# Substitutions in a minibinder against a photolyase-related protein

The binder covers a largely helical surface of its target, a protein related to deoxyribodipyrimidine photolyase from Gammaproteobacteria. One target helix offers alanines and other nonpolar side chains flanked by charged and polar groups, while nearby loops and a C-terminal segment extend the site. The binder has 64 residues arranged in two helices.

Target sequence: MELRLILGDQLNAAHSWFKQVDPEVIYLIAELRQETDYVVHHLQKVCAFFLAMQRFAEALQQAGHRVEYLTLDQTRDHADLTALLHHCIQQYSITRFSYQLPDEYRLDQQLVRFCDTVKDRLTVKAVDTEHFITPRDAWQHLPNHRMEFFIANSASSKRF

Starting binder: MKFSREQKKKIVNALFEDMFDLLEDLFEEYEDGDDEDDEEEFMEEMTEIMSIYFSIAINLMASN

Folding the sequences together gives this model.
């Protein structure tokens, strides 16, 4: 079994991982308490990531992929991402672990250190995110009047 | 990933409904806290939320 970690800013349906259903692969998407404890993130931004992650997991499942989606309630007893990964590896008898390269430095270092602790027991692999459009680039690809339209409609109506 | 155009449309609609609900909550919080918040912080947070959902939607539409 291969465990493939998908992070909250890696919700890319066009990624090569998802082109074919592989019964030997489990995708892991998890809501972590550490994301709610960061003072640099607004609560709505954290909620935005969690809701987007839930929708993406549902989409992968509808396409036939095996997905383990873990809520805050299910991850509460794990201290951090590393503790959760050790638990999942044991639970599913994982022999291969893969992740997409994070954009954030501290998370990248956390995953590198984790992989160093397990690389003598597991095959580990880091792959490119293959973003067609990243979250930070998406704004730059929309016409200004379309952005103004979305802002005006969200302030006056929830039906769009 | 292989989605029909109809499936993509349903997923995109659900994503944008979630996005608009979050933006409405953010706008209401901005209005309630006028003395403590500034417009720059509101605009930055709104842009970040929209960027998350637009990225997912665009990549979904680009998928085969």
């Amino acid at each position: 079994m291969e465990l493939r970690l998908i992070l909250g800013d890696q919700l890319n349906a066009a990624h090569s991982w998802f082109k074919q259903v592989d019964p030997e692969v489990i995708y892991l998407i998890a809501e972590l308490r550490q994301e709610t404890d960061y003072v640099v993130h607004h609560l709505q931004k954290v909620c935005a990531f969690f809701l987007a992650m839930q929708r993406f997991a549902e989409a992968l499942q509808q396409a036939g992929h095996r997905v383990e989606y873990l809520t805050l309630d299910q991850t509460r007893d794990h201290a951090d991402l590393t503790a959760l990964l050790h638990h999942c590896i044991q639970q599913y008898s994982i022999t291969r672990f893969s992740y997409q390269l994070p954009d954030e430095y501290r998370l990248d270092q956390q995953l590198v250190r984790f992989c160093d602790t397990v690389k003598d027991r597991l095959t580990v692999k880091a792959v490119d995110t293959e973003h067609f459009i990243t979250p930070r680039d998406a704004w730059q690809h929309l016409p200004n009047h379309r952005m103004e339209f979305f802002i005006a409609n969200s302030a006056s109506s929830k039906r769009f | 990933m292989k989605f029909s155009r109809e499936q993509k449309k349903k997923i995109v609609n659900a994503l944008f409904e979630d996005m608009f609900d979050l933006l409405e909550d953010l706008f209401e919080e901005y209005e309630d806290g006028d003395d403590e918040d500034d417009e720059e912080e509101f605009m930055e947070e709104m842009t970040e939320i929209m960027s998350i959902y637009f990225s997912i939607a665009i990549n979904l539409m680009a998928s085969n």

All structures and changes in binding described here are computed, and none is measured. Each candidate is made from and compared with the baseline, the best design so far. Residues belong to the binder unless labelled as the target's.

## 1. I49Y/Y53W/F54M/I58M

Should I49Y/Y53W/F54M/I58M be made, recognition of the target is predicted to deteriorate sharply. All four positions lie on helix 2. I49 and Y53 meet target A48, with Y53 also hydrogen-bonding to its backbone, while F54 rests against target L142, M147 and F150, and I58 against target F132 and I133. The variant cannot be placed reliably. Larger rings may fit poorly near target A48, but no substitution is tested alone.

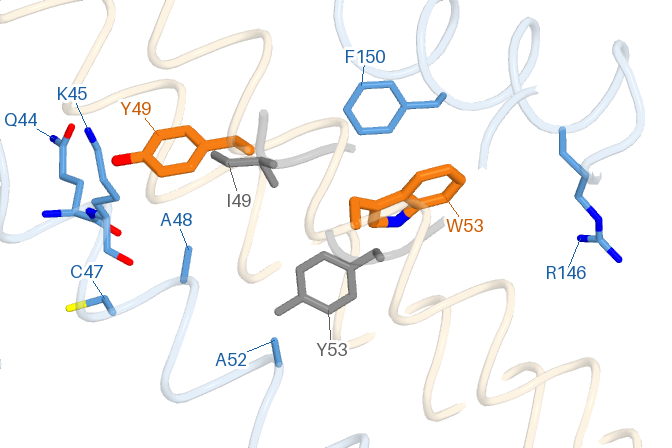
I49Y and Y53W near target Q44, A48 and A52, with old side chains gray, new ones orange and target residues blue. Dashes in these pictures mark polar contacts in a single prediction; the discussion ignores those that don't recur across predictions.

## 2. F20L/Y53N/S55I/I56L

The F20L/Y53N/S55I/I56L variant's modelled engagement with the target fades greatly. On helix 1, L20 loses the contacts of F20 with target F150 and S154. On helix 2, N53 only grazes target A48, and I55 gives up a hydrogen bond to the backbone of target I133. New contacts, including I55 with target A138 and L56 with target F56, apparently fail to compensate.

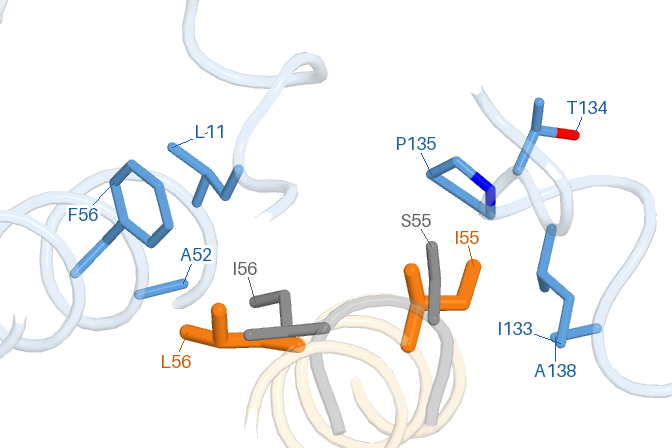
I56L and S55I beside target L11, A52, F56, P135 and A138.

## 3. D25S

Put simply, D25S is predicted to make this binder stick to the target more tightly. Both aspartate and serine at this helix 1 position only brush target Q44, so the contacts do not explain the gain. Removing a charge from a very acidic stretch might ease repulsion within the binder. D25S enters the baseline.

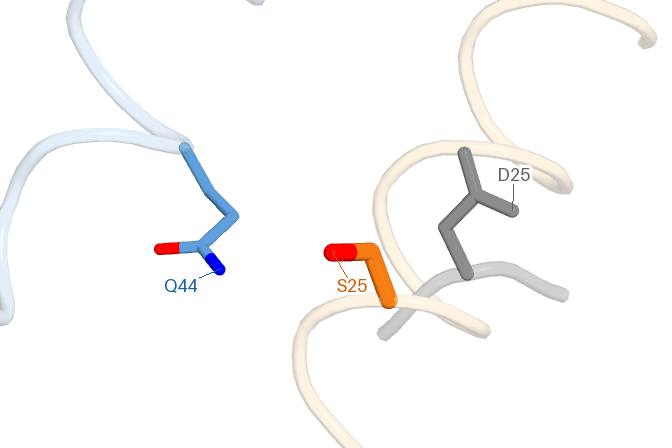
D25S next to target Q44.

## 4. F16Q/S51V

With F16Q/S51V, recognition of the target is expected to deteriorate severely. F16 on helix 1 has no consistent target partner, whereas S51 on helix 2 hydrogen-bonds to the backbone of target P135. Valine lacks serine's hydroxyl, a plausible cost, although the variant gives no dependable complex in which to check this.

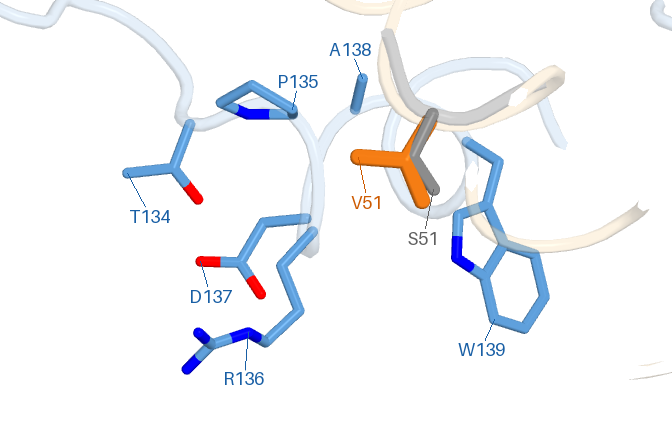
S51V, overlaid on the baseline pose, near target P135, A138 and W139.

## 5. D18Y/S51D/F54L/A62E

Predicted engagement fades steeply in the D18Y/S51D/F54L/A62E variant, whose placement is uncertain. Tyrosine cannot keep the salt bridge from helix 1 residue D18 to target R55. S51D puts a charge where serine meets target P135, and F54L removes a ring lying against target A138, L142 and F150. A62, at the end of helix 2, only skims target A14.

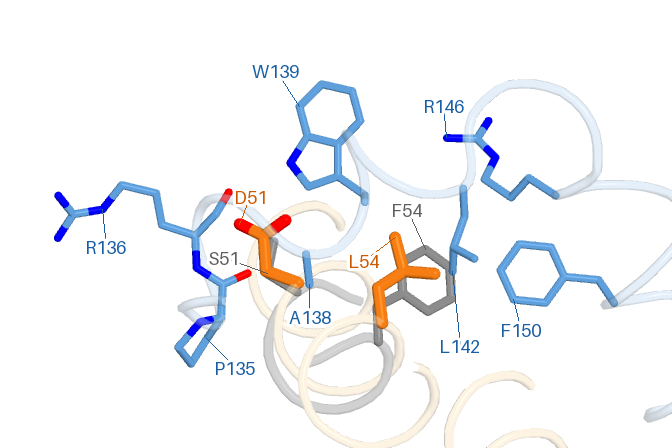
F54L and S51D, overlaid on the baseline pose, near target P135, A138, L142 and F150.

## 6. M1I/L26R

In short, M1I/L26R is expected to make the binder stick far less tightly. In the baseline, the N-terminal M1 lies against target A63, and L26 on helix 1 against target Q44. A branched residue or a long cation may disturb these contacts, but no reliable arrangement emerges to show which matters.

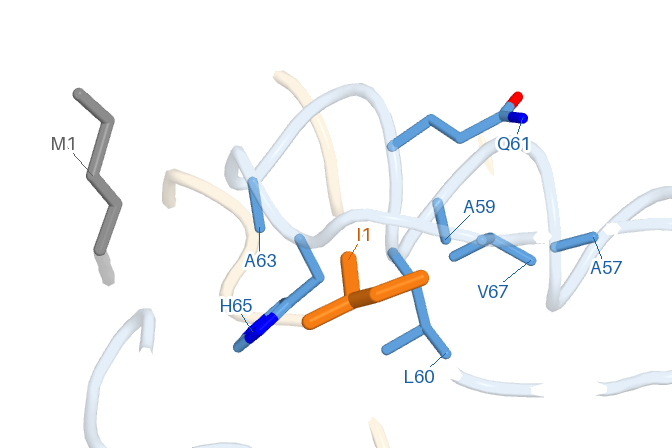
M1I, overlaid on the baseline pose, near target A59, L60 and A63.

## 7. R5E

Should R5E be made, predicted recognition deteriorates markedly. R5, early in helix 1, makes no lasting target contact. E5 forms a salt bridge with target K19, but with the binder in a different pose. The charge reversal may favor a poorer overall arrangement, so a new salt bridge is not in itself evidence of progress.

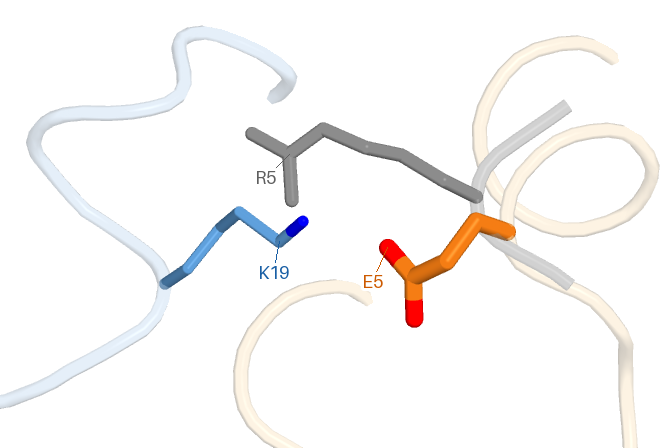
R5E and target K19, with the baseline binder overlaid on the new pose.

## 8. Q7F/F20I

The Q7F/F20I variant's computed engagement falls away sharply, leaving no well-defined complex. On helix 1 of the baseline, Q7 scarcely reaches target Q62, while F20 leans on target F150. Losing that aromatic pairing could contribute, as could adding a bulky ring at position 7.

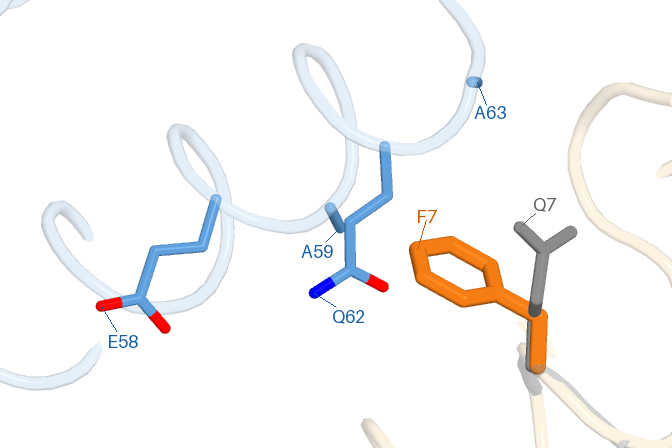
Q7F, overlaid on the baseline pose, near target E58, A59, Q62 and A63.

## 9. F16Y/D18Q/Y53Q/F54L

Put simply, F16Y/D18Q/Y53Q/F54L greatly loosens the binder's predicted hold. F16 has no regular partner, but D18Q removes the charge that pairs with target R55. Y53Q takes away the ring covering target A48 and A52, and F54L the ring beside target L142 and F150. These losses probably add up, though the new contacts cannot be assigned.

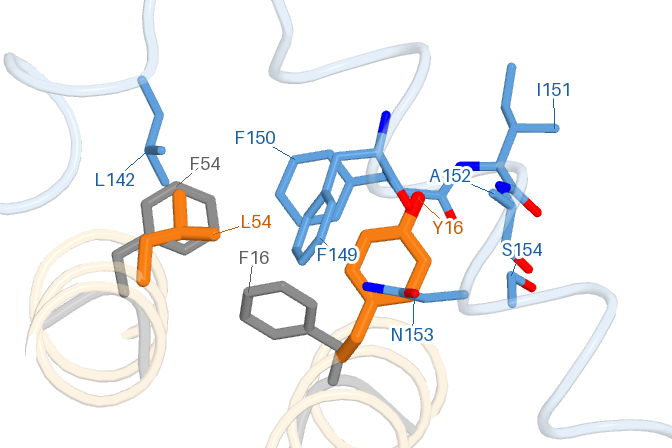
F54L and F16Y, overlaid on the baseline pose, near target L142, F149 and F150.

## 10. E41V/N59D

If E41V/N59D is introduced, recognition is expected to deteriorate substantially. On helix 2, E41 makes only glancing contact with target H41, and N59 sits against target N12. Aspartate keeps asparagine's shape but trades a hydrogen-bond donor for a negative charge, which may not suit that loop. Without a trustworthy model of the complex, the cause stays open.

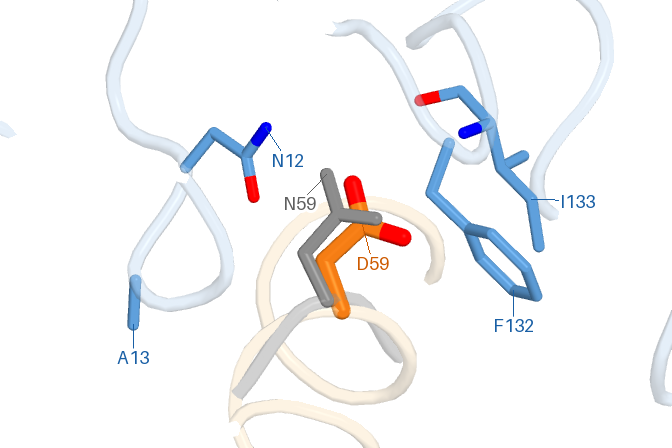
N59D, overlaid on the baseline pose, near target N12, A13, F132 and I133.

## 11. E17M

The E17M variant's engagement with the target is predicted to fade. Neither glutamate nor methionine at this helix 1 position touches the target consistently, so the contacts offer no explanation.

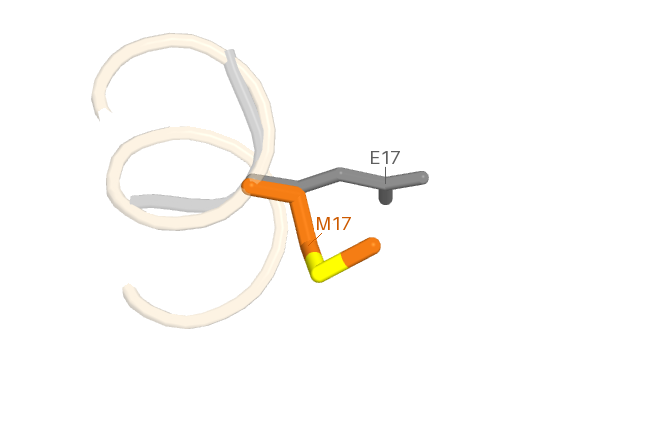
E17M, with the baseline binder overlaid on the new pose and no target residue close enough to draw.

## 12. Q7I/L22V/E45L/S63A

Q7I/L22V/E45L/S63A makes the modelled binder stick much less tightly, and in a different pose. L22 on helix 1 contacts target C47, A48 and L51, E45 on helix 2 meets target H42, and Q7 grazes target Q62. None of their replacements keeps a steady contact. In the C-terminal loop, position 63 leaves target A13 and A14 for a backbone hydrogen bond with target K19. Valine may be too short at position 22, but its effect is not isolated.

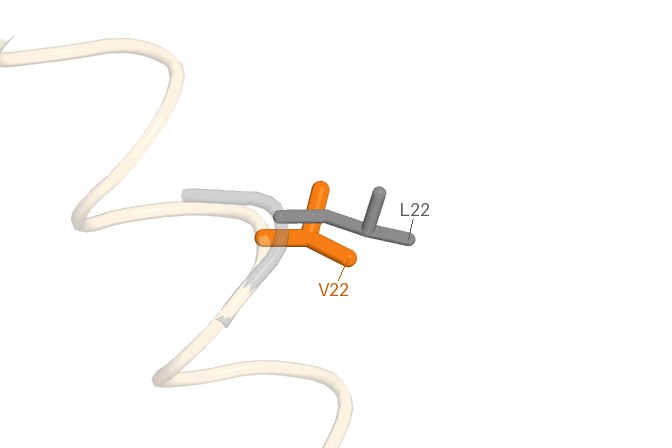
L22V, with the baseline binder overlaid on the new pose and no target residue within drawing range.

## 13. K9L/L22I

Should K9L/L22I be made, recognition of the target is predicted to improve. I22 keeps leucine's contacts with target A48 and L51 and exchanges target C47 for target Q44, suggesting that equal nonpolar bulk still suits this patch. Also on helix 1, L9 lightly touches target N153 and S154, whereas K9 has no stable partner. M1 gains contacts with target A13 and A59 and a backbone hydrogen bond to target F18. Neither substitution can take sole credit, and both join the baseline.

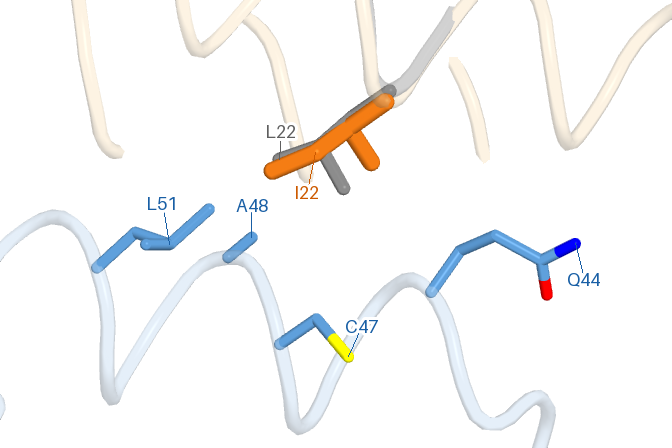
L22I near target Q44, C47, A48 and L51, with the previous binder overlaid on the new pose.

## 14. Q7I/F20M/M46K/A62K

The Q7I/F20M/M46K/A62K variant's predicted engagement intensifies. None of these positions holds a steady contact in the current baseline, and all do in the variant's shifted pose. On helix 1, I7 meets target Q62, and flexible M20 lies against target F149 and F160. On helix 2, K46 hydrogen-bonds to the backbone of target N153 and S156 and rests on target F160, while K62 reaches target A14 and H141. Lysine plausibly suits position 46 because its amine can donate to carbonyls while its hydrocarbon stem lines a ring.

F3 also gains target A13, F18 and L60 as M1 loses its recently acquired contacts. The individual contributions cannot be separated, and all four substitutions are carried forward.

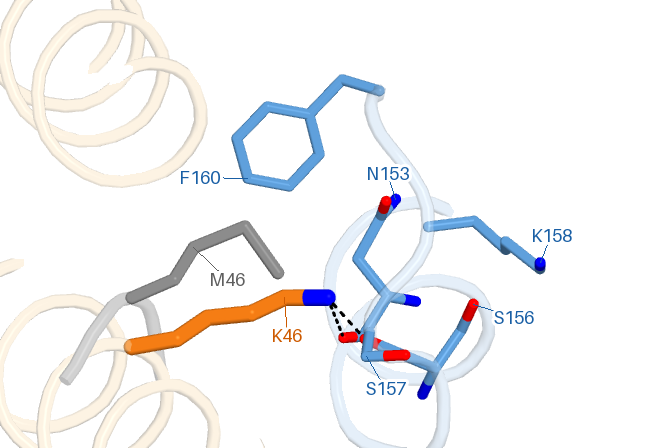
M46K among target N153, S156, S157, K158 and F160.

## 15. F27Y

Put simply, F27Y is expected to leave the binder sticking about as tightly as before. The helix 1 ring stays against target R159 and additionally reaches target K158. The added hydroxyl seems to be tolerated without clear benefit, and the baseline keeps F27.

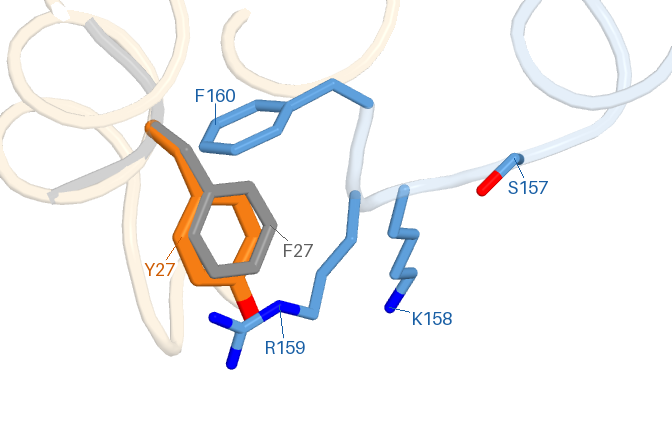
F27Y beside target K158 and R159.

## 16. A14L/E39F/K46V/F54W

With A14L/E39F/K46V/F54W, computed recognition deteriorates drastically, and the binder has no clear placement. The substitutions remove the helix 2 side chains that hydrogen-bond to target S157 (E39) and to the backbone of target N153 and S156 (K46). They also enlarge A14, which faces target R55, and F54, which sits among target L142, R146, F149 and F150. Both lost bonds and crowding are plausible causes.

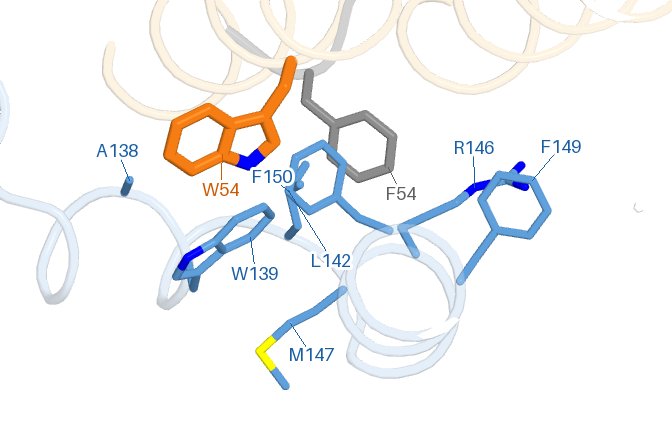
F54W, overlaid on the baseline pose, near target L142, R146, F149 and F150.

## 17. K2H/I49N

The K2H/I49N variant's engagement is expected to fade greatly. K2, in the N-terminal loop, hardly reaches target A63, whereas I49 rests on target A48. A polar amide is probably a poor partner for that methyl group, although the variant's pose is unresolved and K2H may contribute.

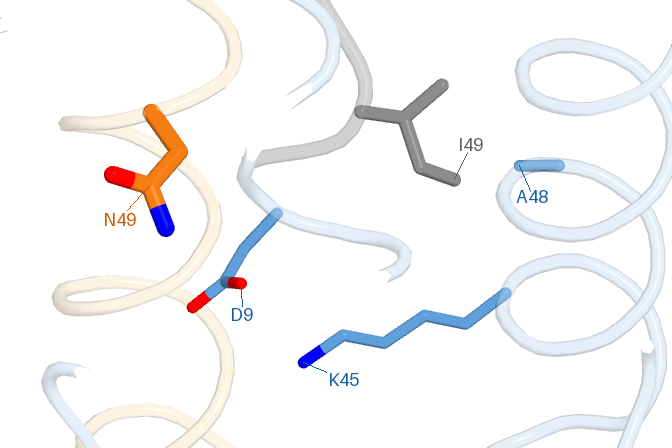
I49N, overlaid on the baseline pose, near target D9, K45 and A48.

## 18. I22K/E24Y/M43S/Y53H

In short, I22K/E24Y/M43S/Y53H is predicted to make the binder stick far less tightly. I22K brings a charge to the position facing target A48 and L51, and E24Y removes a helix 1 salt bridge to target R159. On helix 2, M43S shortens a side chain lying along target A155 to S157, and Y53H removes the tyrosine bonded to the backbone of target A48 and A52. Any of these might explain why no convincing complex forms.

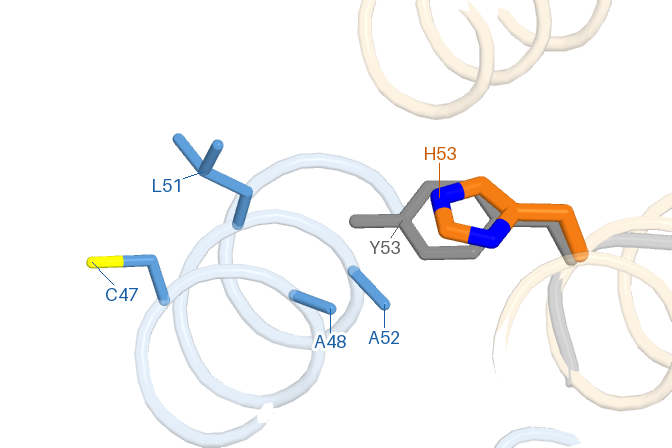
Y53H, overlaid on the baseline pose, near target A48, L51 and A52.

## 19. M1S/E24G/M43F/S63A

Should M1S/E24G/M43F/S63A be made, modelled recognition deteriorates severely. M1 and S63, which touch target A63 and target A13 and A14 respectively, both become smaller. E24G forfeits the salt bridge to target R159 and may destabilize helix 1, while M43F puts a rigid ring where methionine follows target A155 to S157. The variant's position is too uncertain to distinguish these effects.

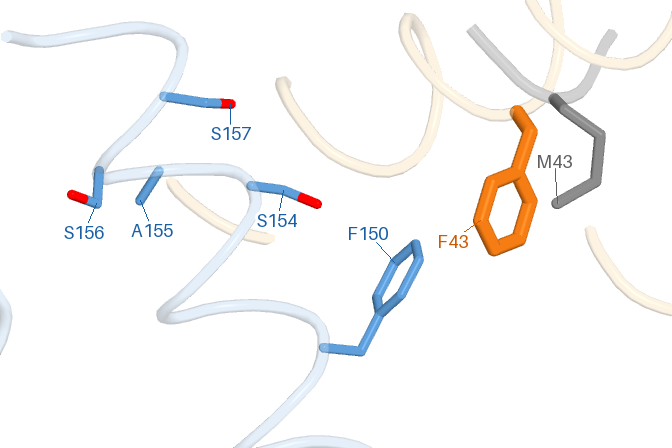
M43F near target A155, S156 and S157.

## The resulting design

The best design carries Q7I/K9L/F20M/L22I/D25S/M46K/A62K, accumulated from candidates 3, 13 and 14. It is predicted to bind far better than the starting design, and its interface is modelled with confidence.

Final sequence: MKFSREIKLKIVNALFEDMMDILESLFEEYEDGDDEDDEEEFMEEKTEIMSIYFSIAINLMKSN

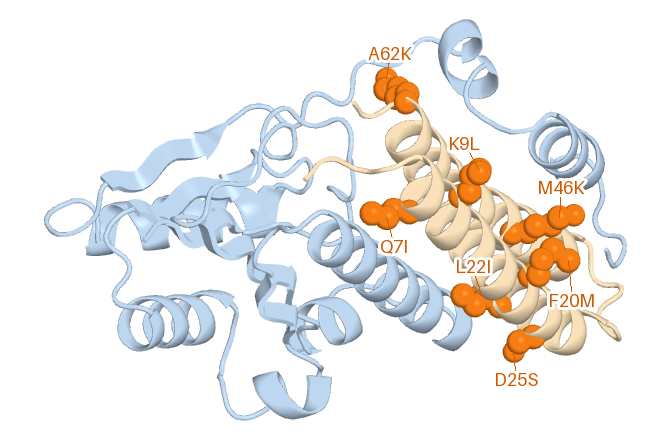
The whole final complex, with the target pale blue, the binder pale orange and side chains that differ from the start as orange spheres.

## What the predictions favor

Along the target helix from Q44 to A63, the predictions favor nonpolar packing bordered by polar pairs. Binder I22, I49 and Y53 gather around target A48, with the tyrosine also bonding to the target backbone, while binder F3, I7 and I11 cover the far end. Salt bridges link binder E48, D18 and K10 to target K45, R55 and E58, respectively. Serine is preferred to aspartate at binder position 25, and in the final model it hydrogen-bonds to target Q44.

At the target's C-terminal segment, the favored design sets hydrophobic M20, M50 and F54 against the rings of target F149, F150 and F160. Binder K46 donates hydrogen bonds to the backbone there, and acidic E24 and E39 pair with target R159 and S157.

The predictions disfavor R5E and E17M individually, although neither original residue holds a steady contact. Other cautions come from combined substitutions and are less certain. Every candidate that replaces I49, Y53, F54, D18, E24, M43 or S51 fares far worse, as do those with valine or lysine at position 22. The favored course is therefore to preserve the size and chemistry of these contacts, keep new charges off the nonpolar patch around target A48, and seek gains at nearby positions that are not yet engaged.